# Tuning an antibody Fv against acylphosphatase

The target is acylphosphatase from Rhodobacterales: MTRAADPDPFRPAGAVPLLITGSLADDGFLDWIRHRAGVLDLQAEIRRLSPTAIRVTVAGPDPLIWAMEAACSLGPAGVLVEDIAREPRQ

The starting Fv, with heavy (HC) and light (LC) chains each numbered sequentially: VH: QVQLKQSGPGLVQPSQSLSITCTVSGFSLTSYGVHWVRQSPGKGLEWLGVIVYYGYSTYNTPFTSRLSINKDNSKSQVFFKMNSLQSNDTAIYYCARQLGHVNYVLAYWGQGTLVTVSA VL: DILLTQSPVILSVSPGERVSFSCRASQSINKRLHWYQQRTNGSPRLLIKYASKSMDGIPSRFSGSGSGTDFTLSINSVESEDIADYYCQQRSGFQITFGAGTKLELK

Computed backbone of the complex, before any changes:
């Protein structure tokens, strides 16, 4: 039985899903990510997948998305970000 | 497979400009940054700059006044231009693709372009 | 700028020996340290990323360790194909710095 697909209302057109991987278990890292996105005035949805993986879906201008990615690639002192990949959009 | 192929002149006179084209295949320039690194016998490997996926370029501080990195995404080409070369700019110049979308780990390298600045 | 100091400048070894390459950072860089091999007339080749993570296709005799300021690349049994220059590279900001390199040569 197929139900009608309801698009996620928190995934606007042009949203970019980023997969962050590394040693990411630090308790404050999700709040750090939310703060960074707020500073850049980006729309962001954050979902921890595991202690080594976080998905961040961002929407905004490319220079600000790059600034977000660059900041996350360094991260706060409690984490080591090893990779950020763009996932295909659904 | 990822490849970076370099062109450009091998001999440059003092005070002239150097231009090198890095033609890429196996990936999109809209997905990965491309870096430039040179190597000389006295200084080893020296990072010069990068053009990031959306087309913004940043340069190592000593080179900001004379280095320009641009690209043409549709032609899969990155253009390196450096002005006002002197003898201490003699080096092998490399283009290199970073490993991931934003991490500056240089996973794939061009073959290098030997540039000699004559006296 | 973060300085990377590699030592020694030259390692002279016989095949089969264990060797270690040192890279020291002027300040803590966590594990943001990468190792490259460059054979004569070749381009640099990424061996180890993030201090200890081997790239696909790198022989298991290569390993990396360290965190903070002190990093080591090791070859547990040197083969003749390992004769090359070895460089460390850091990125803890928006610029890249390389060490000056260590030359591995046969006795």
């Amino acid at each position: 039985m197929t139900r009608a697909a309801d698009p996620d209302p928190f995934r606007p057109a042009g949203a970019v899903p980023l997969l962050i991987t590394g040693s990411l278990a630090d308790d404050g890292f999700l709040d750090w990510i939310r703060h960074r996105a707020g500073v850049l005035d980006l729309q962001a949805e954050i979902r921890r997948l595991s202690p080594t993986a976080i998905r961040v879906t961002v929407a905004g201008p490319d220079p600000l998305i790059w600034a977000m990615e660059a900041a996350c690639s360094l991260g706060p002192a409690g984490v080591l970000v090893e990779d950020i990949a763009r996932e295909p959009r659904q | 497979q990822v490849q970076l192929k370099q062109s450009g002149p091998g001999l440059v006179q003092p005070s002239q400009s150097l231009s090198i084209t890095c033609t890429v295949s196996g990936f999109s320039l809209t997905s990965y940054g491309v870096h430039w690194v040179r190597q000389s016998p006295g200084k080893g490997l020296e990072w010069l700059g990068v053009i990031v996926y959306y087309g913004y370029s940043t340069y190592n501080t000593p080179f900001t006044s004379r280095l320009s990195i641009n690209k043409d995404n549709s032609k899969s080409q990155v253009f390196f231009k450096m002005n006002s070369l002197q003898s201490n700019d003699t080096a092998i110049y490399y283009c290199a693709r970073q490993l991931g979308h934003v991490n500056y780990v240089l996973a794939y390298w061009g073959q290098g372009t030997l540039v000699t600045v004559s006296a | 700028d973060i300085l990377l100091t590699q030592s020694p400048v030259i390692l002279s070894v016989s095949p089969g020996e264990r060797v270690s390459f040192s890279c020291r950072a002027s300040q803590s860089i966590n594990k943001r340290l990468h190792w490259y091999q460059q054979r004569t007339n070749g381009s640099p080749r990424l061996l180890i990323k993030y201090a200890s993570k081997s790239m696909d296709g790198i022989p298991s005799r290569f390993s990396g360790s360290g965190s903070g300021t002190d990093f080591t690349l090791s070859i547990n049994s040197v083969e003749s194909e390992d004769i090359a220059d070895y460089y460390c590279q850091q990125r803890s900001g928006f610029q890249i710095t390389f060490g000056a390199g260590t030359k591995l040569e046969l006795k």

Every structure and binding effect described here is computed rather than measured.

## Trial 1

Problem: What does HC Y54F do to the starting design?

Solution: Predicted affinity holds steady, and the start remains the baseline. Either ring rests against target D62, P63 and W66, so the hydroxyl seems dispensable in this design.

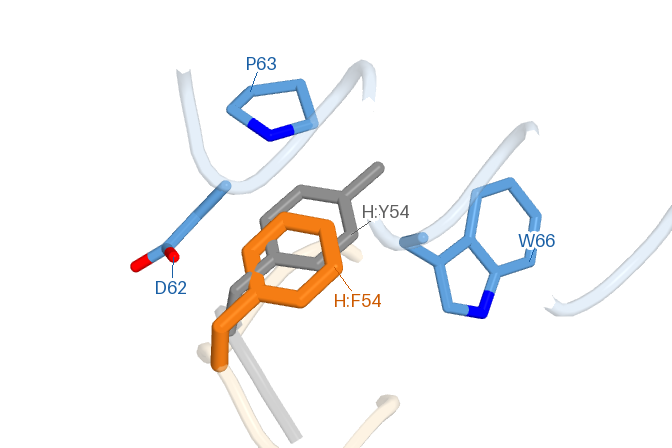
HC Y54F beside target D62, P63 and W66, with the old side chain gray, the new one orange and target residues blue. In every panel, a dashed line is a polar contact in that particular model; the text counts only contacts that most of the models share.

## Trial 2

Problem: How does HC Y53R fare?

Solution: There is little change in predicted affinity, so tyrosine stays. It lies against target W66, E69 and R86, hydrogen bonding to the last two. Arginine forms a salt bridge with E69 but sits near the like charge of R86. Neighboring contacts also shift, and the gains and losses may cancel.

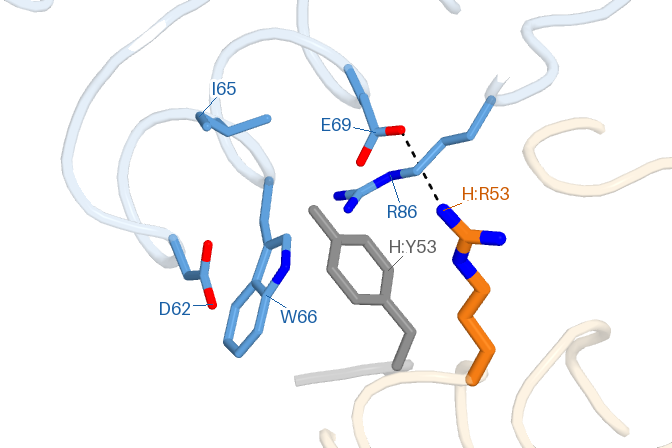
HC Y53R with target W66, E69 and R86.

## Trial 3

Problem: What follows from LC R32F?

Solution: Predicted affinity falls, and the mutation is dropped. Phenylalanine still meets target L74 and L80, but arginine's hydrogen bond to the L74 backbone disappears, as does one between HC H101 and target R86. Those losses need not be the cause: a rigid, nonpolar ring may simply suit this spot poorly.

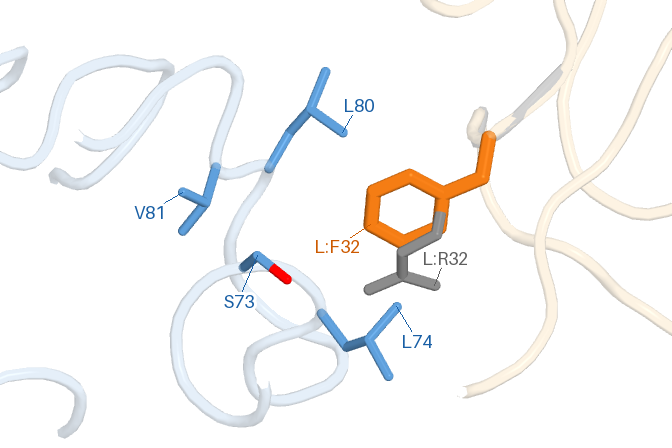
LC R32F near target L74 and L80, with the old binder overlaid on the new pose.

## Trial 4

Problem: Does HC Y104T make a difference?

Solution: Predicted affinity stays level, and the baseline stands. Tyrosine only grazes target W66 and threonine makes no lasting contact, suggesting that this ring contributes little.

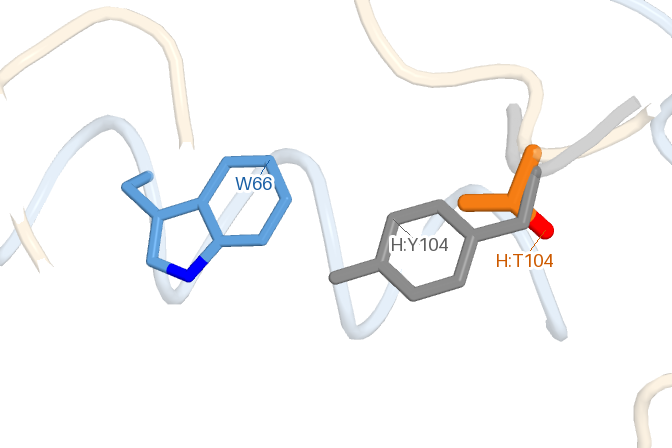
HC Y104T near target W66.

## Trial 5

Problem: What happens with HC N103Y?

Solution: Predicted affinity falls, so asparagine stays. Its hydrogen bond to the backbone of target E82 gives way to contact with target W66. Although neighbors gain contacts with target E69 and S73, the backbone bond appears to be worth more.

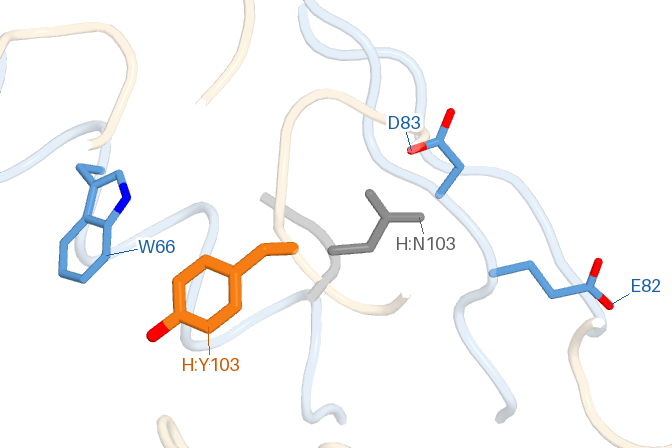
HC N103Y with target W66, E82 and D83.

## Trial 6

Problem: How does LC K53Y compare with the baseline?

Solution: The mutation brings a fall in predicted affinity and is discarded. Lysine forms a salt bridge with target E82, whereas tyrosine merely brushes target S23 and E82. Losing the charge pair is the likely cause, though contacts with target R86 and L80 also vanish elsewhere.

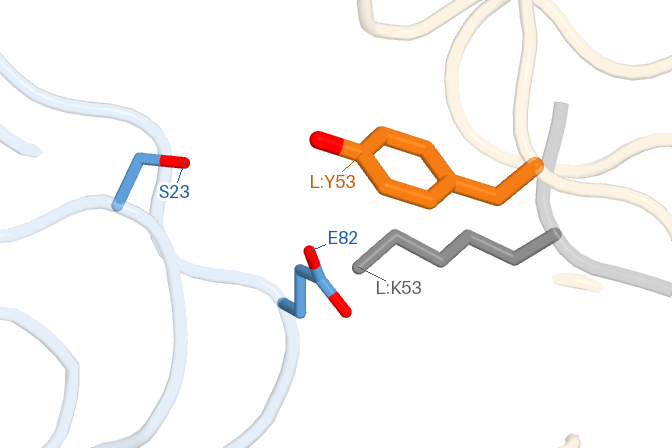
LC K53Y beside target S23 and E82.

## Trial 7

Problem: What is the effect of HC S31D?

Solution: Predicted affinity hardly moves, and serine is kept. Neither residue steadily touches the target, so the added charge apparently has no partner.

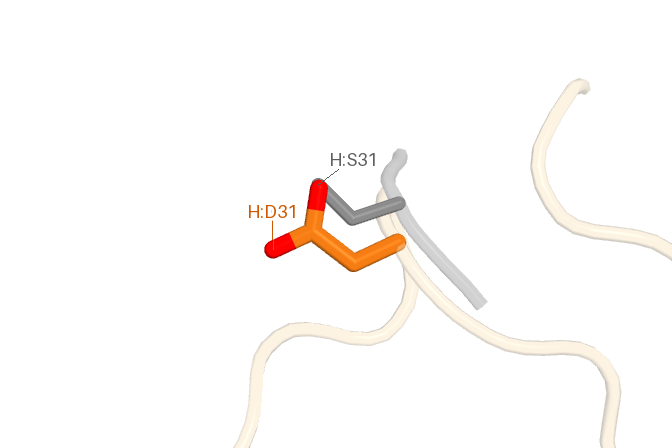
HC S31D, with no target residue close enough to draw.

## Trial 8

Problem: Where does LC N30R take the design?

Solution: Predicted affinity falls, leaving the baseline in place. Asparagine lightly contacts target A77, V79 and L80. Arginine hydrogen bonds to the backbone of target G75 and P76, but LC R32 loses its contact with L80. The longer, charged side chain may disturb its neighbor more than the new bonds repay.

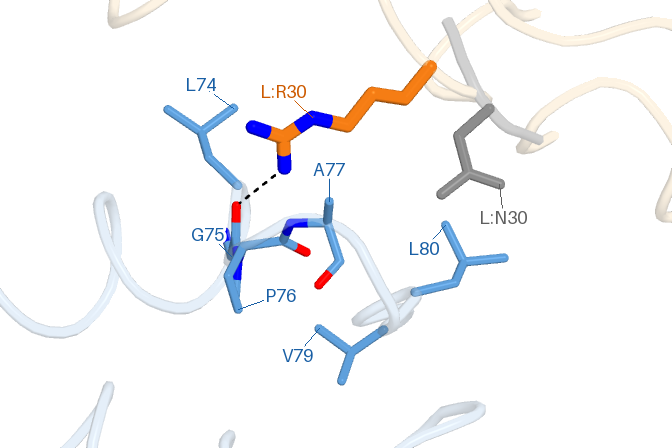
LC N30R with target G75, P76, A77, V79 and L80.

## Trial 9

Problem: What comes of LC R91L?

Solution: With leucine, predicted affinity falls, so arginine remains. Arginine hydrogen bonds to target S73 and leans on target L74. Leucine only skims L74, and probably lacks both the reach and the polar tip this site favors.

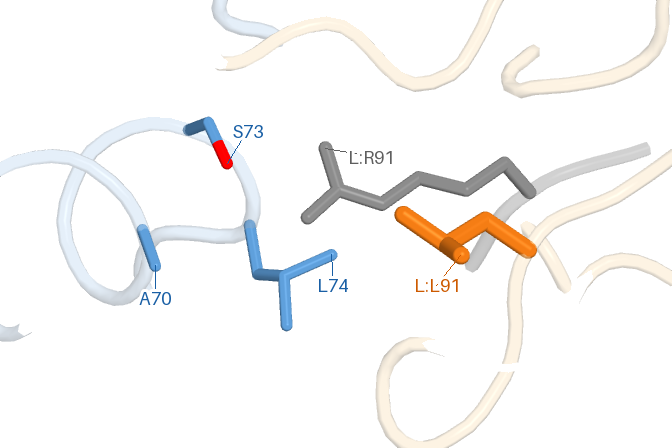
LC R91L near target A70, S73 and L74.

## Trial 10

Problem: How does the design respond to HC Y53I?

Solution: Predicted affinity is essentially unchanged, and the mutation is not adopted. Isoleucine keeps the contact with target W66 but gives up the hydrogen bonds to target E69 and R86. Among other shifts, HC Y54 picks up a bond to R86, which may compensate. As with arginine, the position seems tolerant.

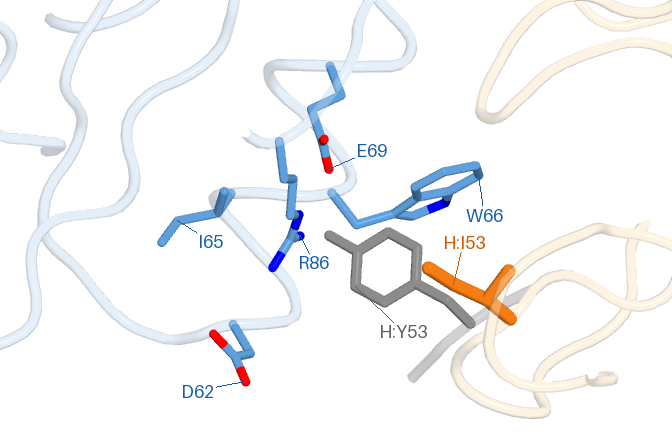
HC Y53I with target W66, E69 and R86.

## Trial 11

Problem: What does LC Y50K do?

Solution: Predicted affinity falls sharply, and tyrosine is retained. It lies along target E82 and hydrogen bonds to its backbone. Lysine might seem a natural partner for glutamate, but this variant cannot be placed reliably on the target, so its contacts are unknown. The ring and its backbone bond plausibly help seat the antibody.

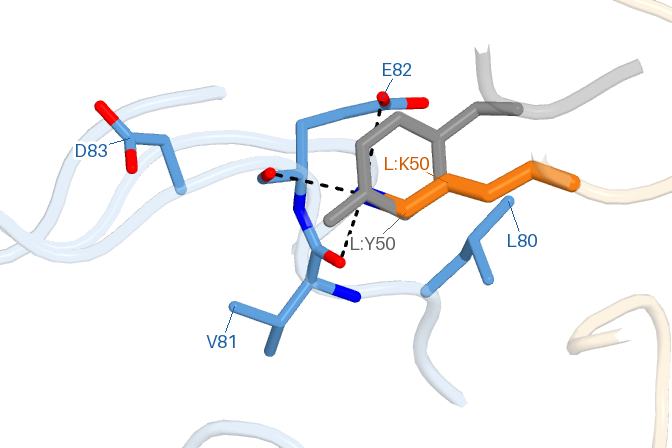
LC Y50K beside target L80, V81, E82 and D83.

## Trial 12

Problem: Does LC G93A shift the prediction?

Solution: Predicted affinity remains about the same, so glycine stays. Both residues make only glancing contact with target L74, and the extra methyl group seems neither to help nor to crowd.

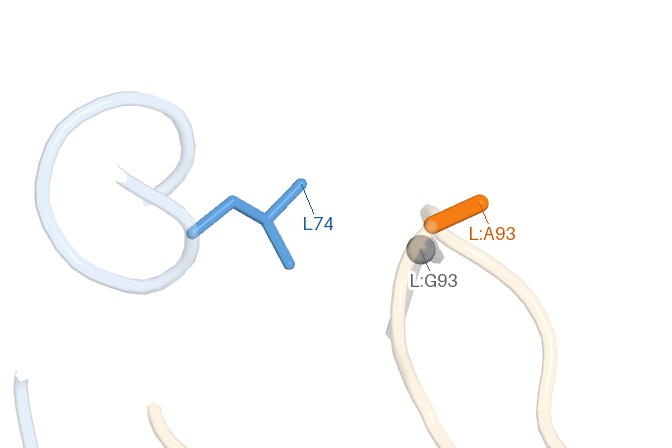
LC G93A near target L74.

## Trial 13

Problem: What results from LC R32N?

Solution: Predicted affinity rises, and the mutation joins the baseline. Asparagine keeps the contact with target L80 but releases target L74, backbone bond included. Elsewhere, HC Y56 meets target W66, while HC V102 touches target S73 and bonds through its backbone to target D83. HC Y53 and H101 lose contacts with target R86.

Phenylalanine also loses the L74 bond, so that loss cannot explain their opposite outcomes. A smaller polar residue may let the interface settle more favorably.

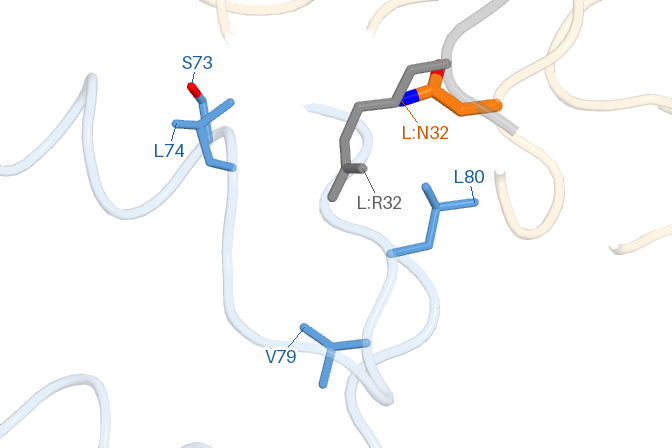
LC R32N with target S73, L74, V79 and L80.

## Trial 14

Problem: How does LC I96V fare against this baseline?

Solution: Predicted affinity rises, and valine is carried forward. Neither side chain has a steady target contact, so direct contacts do not explain the gain. HC Y54 gains a hydrogen bond to target D62 and HC H101 settles against target D83 and A85, while HC Y53 and H101 lose contacts with target E69. The shorter side chain may act indirectly by repositioning the loops.

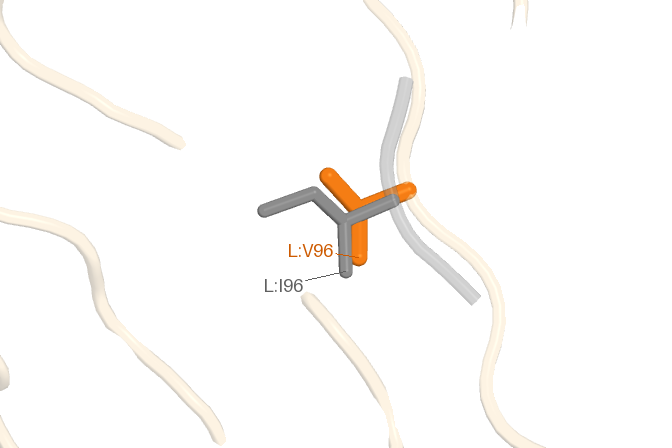
LC I96V, with no target residue near enough to show.

## Trial 15

Problem: What happens with HC V52I?

Solution: Predicted affinity falls steeply, so valine stays. Both residues touch target W66, but the HC Y54 bond to target D62 disappears, along with the HC H101 contacts to target D83 and A85. One extra carbon in a snug site may be enough to displace the surrounding loops.

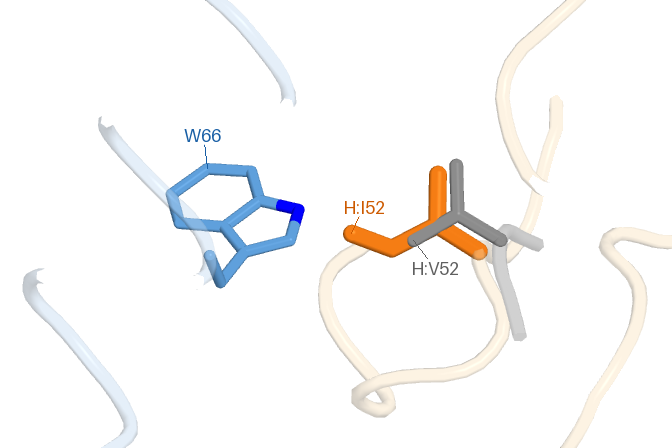
HC V52I beside target W66.

## The resulting design

The best design carries LC R32N and LC I96V. Its predicted affinity is far above the start's, and its interface is modelled with confidence.

Its sequence is: VH: QVQLKQSGPGLVQPSQSLSITCTVSGFSLTSYGVHWVRQSPGKGLEWLGVIVYYGYSTYNTPFTSRLSINKDNSKSQVFFKMNSLQSNDTAIYYCARQLGHVNYVLAYWGQGTLVTVSA VL: DILLTQSPVILSVSPGERVSFSCRASQSINKNLHWYQQRTNGSPRLLIKYASKSMDGIPSRFSGSGSGTDFTLSINSVESEDIADYYCQQRSGFQVTFGAGTKLELK

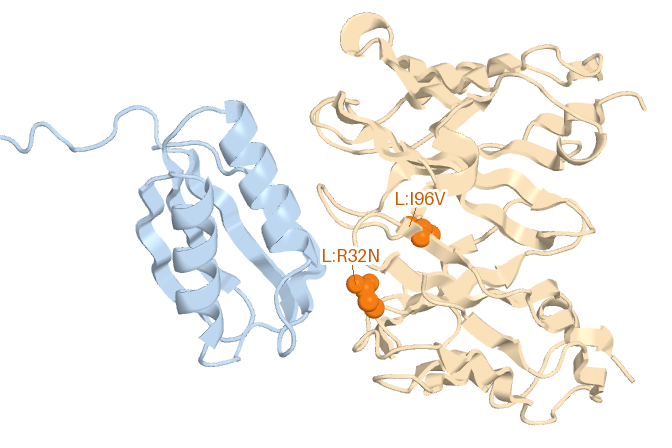
The final complex, with the target pale blue, the binder pale orange and the side chains that differ from the start as orange spheres.

## What this target wants

Along the target strand from L80 to A85, the predictions favor hydrogen bonds involving backbone atoms. Aromatic LC Y50 and small, polar HC N103 engage the backbone of target E82, while positive LC K53 pairs with its charge. HC H101 and V102 bond through their own backbones to target D83. Near target V79 and L80, compact asparagines are favored at LC 30 and 32.

On the target helix, the predictions favor a small hydrophobic valine at HC 52 against W66 and a long, polar arginine at LC 91 reaching S73. Aromatic HC Y53, Y54 and Y56 also surround target W66, though the starting design tolerates arginine or isoleucine at HC 53 and phenylalanine at HC 54. Without touching the target, valine is preferred to isoleucine at LC 96.

The predictions disfavor extra bulk at HC 52, lysine at LC 50, arginine at LC 30, leucine at LC 91, and the aromatic replacements tried at LC 32, LC 53 and HC 103.